Student: The target is the bacterial protein MutT: MPQGEAIVAVLLRADRLLVVRRGPTIARPGYWQPLSGRVEPGETQREALLREVREEVGLTVVPLAKVWESETDDGRFRLHWWTARADDGEVVPDPVEVAEARWITPAEFPALDPIFEGDLEFFDRILPSL
The starting nanobody is: ELQLVESGGGLVQAGGSLTVSCAASGFTVSDNIMGWSRQAPGKERELVAAINPEGITAYADTVKGRFTISRDNAKNTLYLQMNSLKPEDTAMYYCAKYDYHGYIKTIYWGQGTQVTVSG

Computed backbone of the complex, before any changes:
């Protein structure tokens, strides 16, 4: 049973989405992923999305739609995937969480190393069907 | 039962130094990812320093070279040494424990200690 809920932010700017490389001080350091974060007690998923994006990369976003659910590799969290439109602001990475941020096309994701294997299903199957 | 208690804040002249401390109970500081965040009036909370169990540290650009995070395992205490303080460093400083279950974090915060830099 999942221990909690988290969001995954599919942040869109034109034909690209934001991915981040996890910092050296946190769990699973160096992995590339779309931004993710826990839904806090008392928050909606939309509120968590806005907060996490603001905290971790300094952007303001407009949530568009929830498009998929998955679980973390260890099954501890249910992941709620949300598309959102990012403003034109500068990415300001959180120094603990984010070693690097990059705007990529979806086709570029499988070439990043390392990645969470479970995220490939989103890029391979879910994202094209949107 | 998890507790984080900050102390050591106060008033300091610009250019001065101050150390804030975070006494922890209910867990071992050196086994966990720990950090210091600050919140100035009217601003969002920002993470300024972190240290992981391996001793790897990370710092916000605004404090690099001036601030040093460290810990004392015998006292189970986290420290932030702040040198060359500026009025812009005025903020409530919070100790944080970062708990990762898989790759999703939960943050446990202390009550905070006020640092005021007069200029």
């Amino acid at each position: 049973m999942p221990q909690g809920e988290a969001i995954v932010a599919v942040l869109l700017r034109a034909d690209r989405l934001l991915v981040v490389r996890r910092g050296p001080t946190i769990a699973r350091p160096g992995y590339w992923q779309p931004l993710s974060g826990r839904v806090e007690p008392g928050e909606t998923q939309r509120e968590a999305l806005l907060r996490e994006v603001r905290e971790e990369v300094g952007l303001t976003v407009v949530p568009l739609a929830k498009v998929w659910e998955s679980e973390t590799d260890d099954g501890r969290f249910r992941l709620h995937w949300w598309t959102a439109r990012a403003d034109d602001g500068e990415v300001v990475p959180d120094p603990v969480e984010v070693a690097e941020a990059r705007w990529i096309t979806p086709a570029e994701f499988p070439a990043l190393d390392p990645i969470f294997e479970g995220d490939l299903e989103f890029f391979d199957r879910i994202l094209p069907s949107l | 039962e998890l507790q984080l208690v900050e102390s050591g804040g106060g008033l300091v002249q610009a250019g001065g130094s101050l150390t804030v401390s975070c006494a922890a109970s209910g867990f071992t500081v050196s086994d966990n990812i720990m950090g210091w965040s600050r919140q100035a009036p009217g601003k969002e909370r920002e993470l300024v320093a972190a240290i992981n169990p391996e001793g790897i540290t990370a710092y916000a650009d605004t404090v690099k070279g001036r601030f040093t995070i460290s810990r004392d395992n015998a006292k189970n205490t986290l420290y932030l040494q702040m040198n060359s303080l500026k009025p812009e460093d005025t903020a409530m400083y919070y100790c944080a424990k970062y708990d990762y279950h898989g790759y999703i974090k939960t943050i446990y915060w202390g009550q905070g200690t006020q640092v005021t830099v007069s200029g």

Tutor: All structures and binding effects here are predictions, not measurements, and may be mistaken.

Student: Numbering each chain sequentially, the first trial is Y100R/G102I in the binder's CDR3. What happens?

Tutor: The pair is expected to hurt. Binder Y100 lies against target I26 and A27, while the backbone of binder G102 hydrogen-bonds to target D74. The variant has no reliable placement, so its contacts are unknown. A charge may suit that nonpolar patch poorly, or branched isoleucine may restrict the loop, but this trial cannot separate the two.

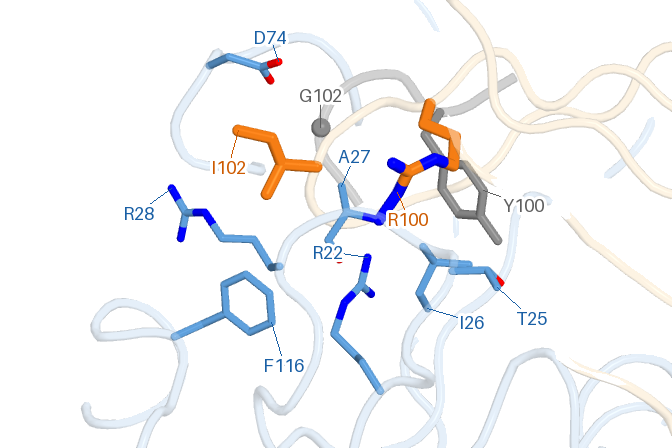
Y100R/G102I near target I26, A27 and D74, with old side chains gray, new ones orange and target residues blue. These views use one predicted model apiece and draw its polar contacts as dashes; the text goes by what most predictions agree on, which may be fewer bonds.

Student: What about N52L in CDR2?

Tutor: It is predicted to diminish binding. Binder N52 hydrogen-bonds to the backbone of target P24 and touches T25. Leucine is similar in size but cannot make that bond, which may be why no dependable pose emerges.

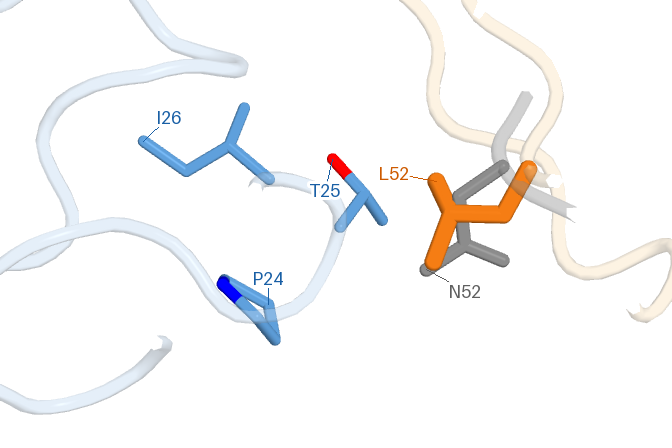
N52L beside target P24, T25 and I26.

Student: How does I104L in CDR3 fare?

Tutor: It underperforms in silico. Binder I104 nestles among target A6, R38 and F77, and the leucine variant cannot be placed with confidence. The two residues match in size and are both hydrophobic, so the position of the branch probably matters.

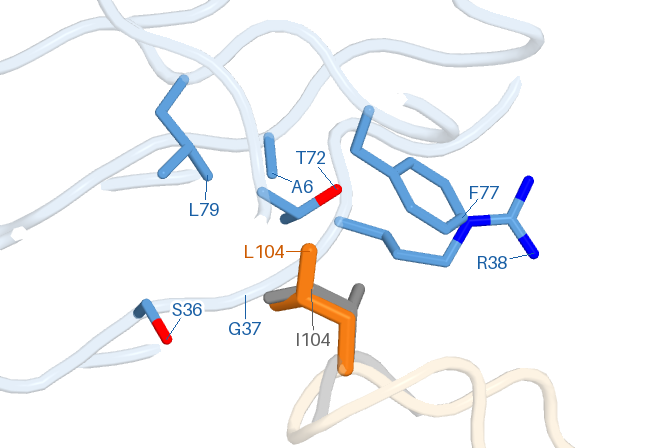
I104L among target A6, R38 and F77.

Student: And Y59F in CDR2?

Tutor: Predicted binding is about the same. Binder Y59 only grazes target P95, and phenylalanine brushes P95 and V96, suggesting that the hydroxyl contributes little at this edge. The starting design remains the current lead.

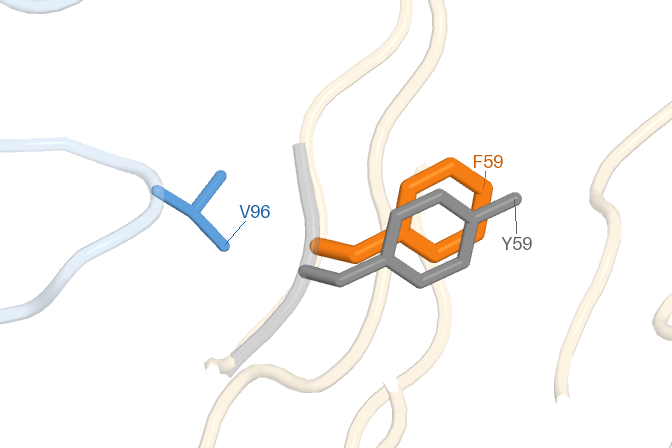
Y59F near target V96.

Student: What does I104W do?

Tutor: That variant is less likely to bind, by the model. Isoleucine's fit against target A6, R38 and F77 gives way to an uncertain pose. Tryptophan may be too bulky, but since leucine also falls short, the broader inference is that this site selects for shape.

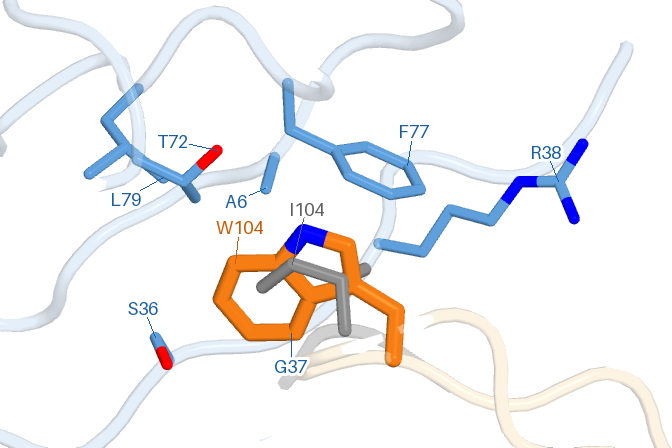
I104W with target A6, R38, F77 and L79.

Student: Suppose the mutations are Y100F/I104W?

Tutor: Together they are expected to hurt. Phenylalanine could in principle preserve the ring contact with target I26 and A27, but there is no trustworthy structure to check. I104W is already unfavorable alone, so we learn little about Y100F.

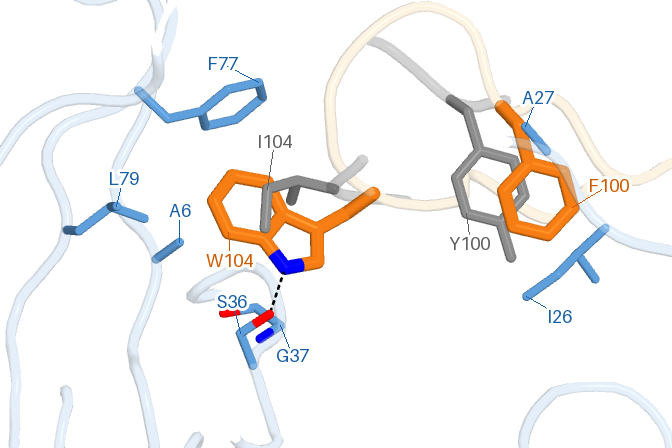
Y100F/I104W with target I26, A27, A6 and F77.

Student: What comes of I33L in CDR1?

Tutor: It underperforms in silico. Binder I33 makes a hydrophobic contact with target I26, and with leucine the complex is left uncertain. Moving the branch may disturb that fit or the binder's own loop, though the contacts do not settle the cause.

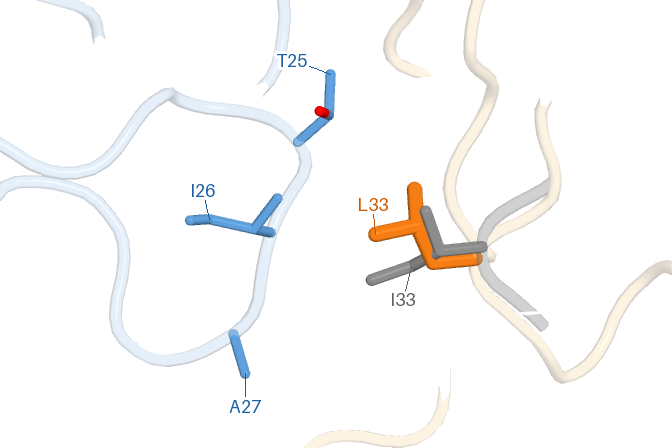
I33L beside target T25, I26 and A27.

Student: How about N52D?

Tutor: The mutation is predicted to diminish binding, and it yields no convincing pose. Aspartate keeps asparagine's shape but replaces the amide, a hydrogen-bond donor, with a negative charge. Neither aspartate nor leucine can donate a side-chain bond to the backbone of target P24, so losing that bond could explain both results.

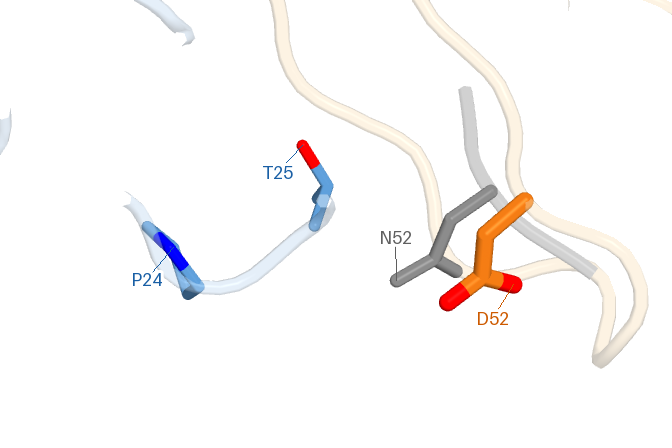
N52D next to target P24 and T25.

Student: And G102R by itself?

Tutor: It is expected to hurt. Binder G102 meets target D74 through its backbone. Arginine might seem a natural partner for that acid, yet the variant has no well-defined placement. The loop may need glycine's small size or flexibility, which would also fit the trial containing G102I.

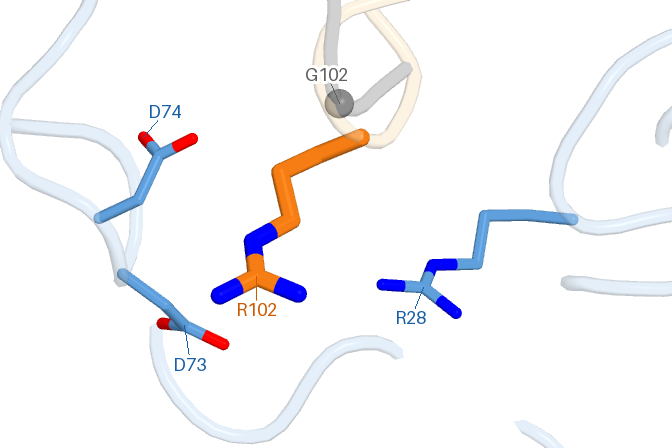
G102R near target R28, D73 and D74.

Student: What is the result of H101Y in CDR3?

Tutor: It is expected to help, and this variant becomes the current lead. Binder H101 rests against target R76 and F77 and hydrogen-bonds to R76. Tyrosine keeps both neighbors but bonds to target Q3 instead. Elsewhere, binder I56 gains contact with target P24. The larger ring may cover the arginine and phenylalanine better, though the other new contacts could contribute too.

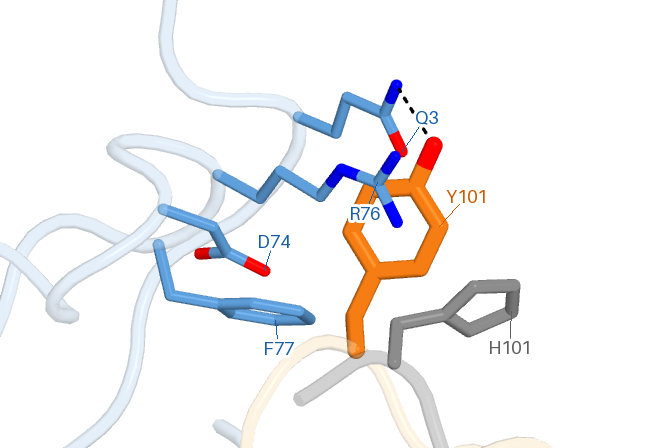
H101Y with target Q3, R76 and F77.

Student: On that background, what does Y103R do?

Tutor: It is predicted to boost binding greatly. Binder Y103, also in CDR3, touches target R28, T72 and F116, with a backbone hydrogen bond to R22. Arginine retains the R22 bond and the F116 contact while adding a salt bridge to target D119. Its hydrocarbon stem can lie along a ring while its charged tip reaches an acid, a plausible source of the gain. That gain comes even though binder G102 loses its bond to target D74. The current lead now carries H101Y/Y103R.

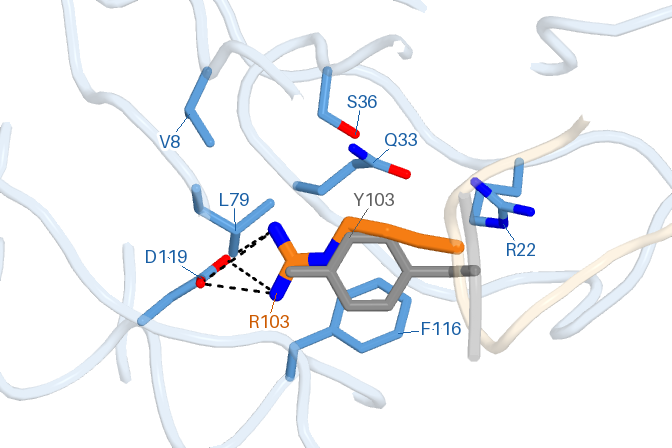
Y103R among target R22, F116 and D119.

Student: How does I33L/A58S, spanning CDR1 and CDR2, compare?

Tutor: It underperforms the current lead in silico. Binder L33 still touches target I26, as isoleucine does. Binder A58 contacts target T25 and V96, whereas serine keeps only V96. Target E97 also loses contact with binder L47 and gains some with binder K105. A polar hydroxyl may suit position 58 poorly, but I33L is unfavorable alone in the starting design, so serine cannot be singled out.

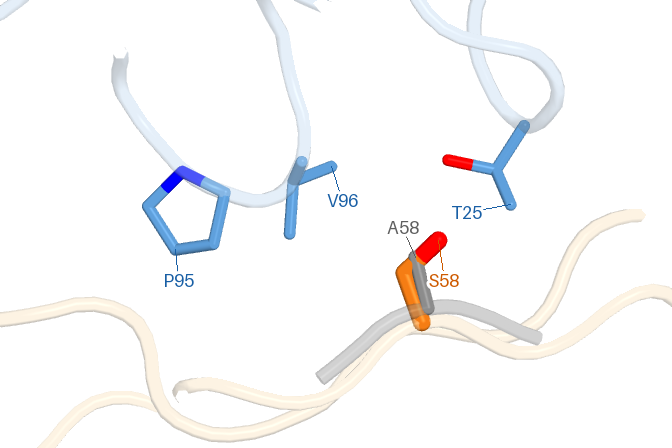
A58S near target T25, P95 and V96.

Student: What about A50L/A58R, both in CDR2?

Tutor: This variant is far more likely to bind, by the model. Binder A50 scarcely reaches target T25 and V96, while leucine sits firmly against both. At binder position 58, arginine keeps alanine's contacts with T25 and V96 and adds target P24. The longer side chains appear to fill space against two target loops. Arginine shows no salt bridge, so its reach may matter more than its charge. Neither mutation is tested alone, and both join the current lead.

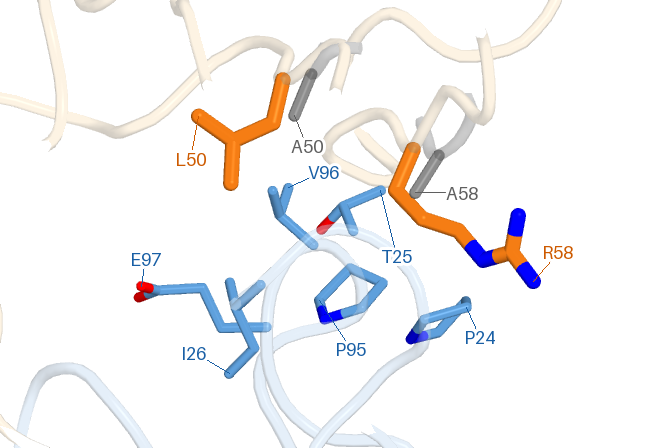
A50L/A58R with target P24, T25 and V96.

Student: What happens with K105S in CDR3?

Tutor: It is predicted to diminish binding sharply. Binder K105 forms salt bridges with target E56 and E97, and the serine variant cannot be positioned reliably. Serine is short and neutral, so it probably leaves both acids without their positive partner.

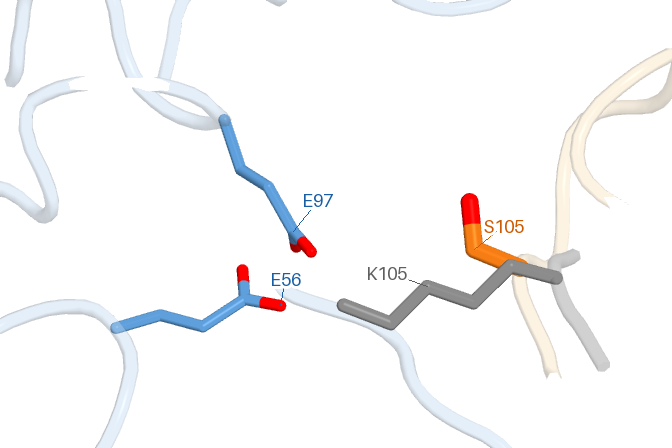
K105S beside target E56 and E97.

Student: And L50W/Y59L in CDR2?

Tutor: The pair is expected to hurt a great deal. Binder L50 fits against target T25 and V96, while binder Y59 only skims P95 and V96. No credible pose emerges for the variant. Tryptophan may overfill the space that leucine occupies, but losing the ring at position 59, which Y59F preserves, could also matter.

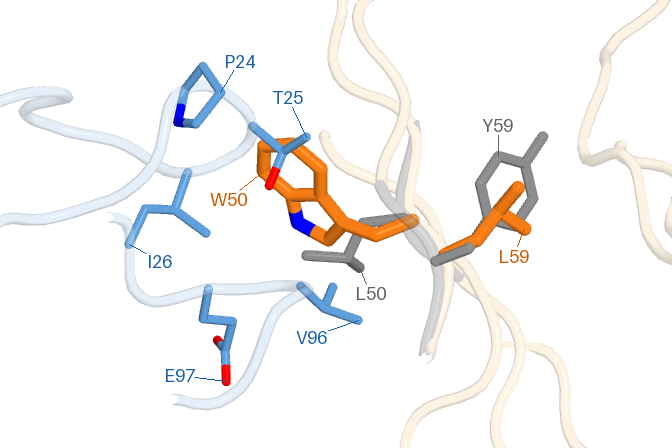
L50W/Y59L laid onto the earlier design's pose, near target T25, V96 and E97.

Student: Which design comes out best overall?

Tutor: The one carrying A50L/A58R/H101Y/Y103R, which far outperforms the starting nanobody in silico and has a confidently predicted interface. Its sequence is: ELQLVESGGGLVQAGGSLTVSCAASGFTVSDNIMGWSRQAPGKERELVALINPEGITRYADTVKGRFTISRDNAKNTLYLQMNSLKPEDTAMYYCAKYDYYGRIKTIYWGQGTQVTVSG

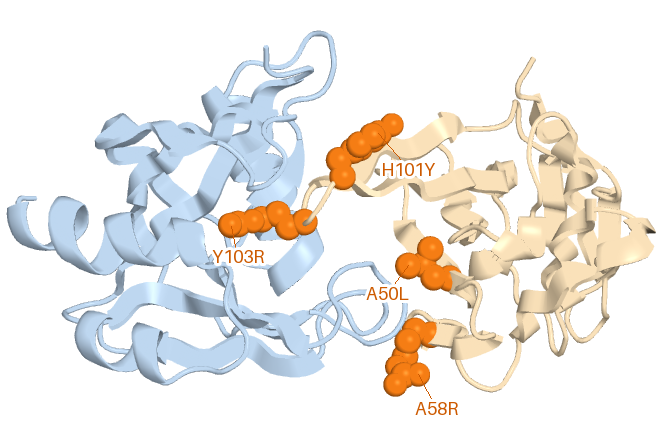
The whole final complex, with the target pale blue, the binder pale orange and side chains that differ from the start as orange spheres.

Student: So what does this target want from a binder?

Tutor: In CDR3, the predictions favor positive charges placed where they meet target acids: binder R103 with D119, and binder K105 with E56 and E97. They also favor tyrosine at 101 against target R76 and F77. Its bond to target Q3 is absent from the final complex, so the ring contact looks like the lasting feature. Isoleucine is preferred at 104, among target A6, G37, R38 and F77, while binder Y100 and CDR1's I33 cover target I26.

In CDR2, they favor a hydrogen-bond donor at 52, asparagine, for the backbone of target P24, plus the longer L50 and R58 together against target T25 and V96. The framework makes modelled contacts too, though no trial tests them: binder E44 forms a salt bridge with target R54, and binder L47 touches target V96 and E97.

The predictions argue against removing the charge at binder position 105, giving up the amide at 52, or putting a large residue in place of G102. They also disfavor tryptophan at 104 and the L50W/Y59L combination. Even swapping isoleucine for leucine at 33 or 104 is expected to hurt, so hydrophobic side chains here seem to need a matching shape as well as a matching chemistry.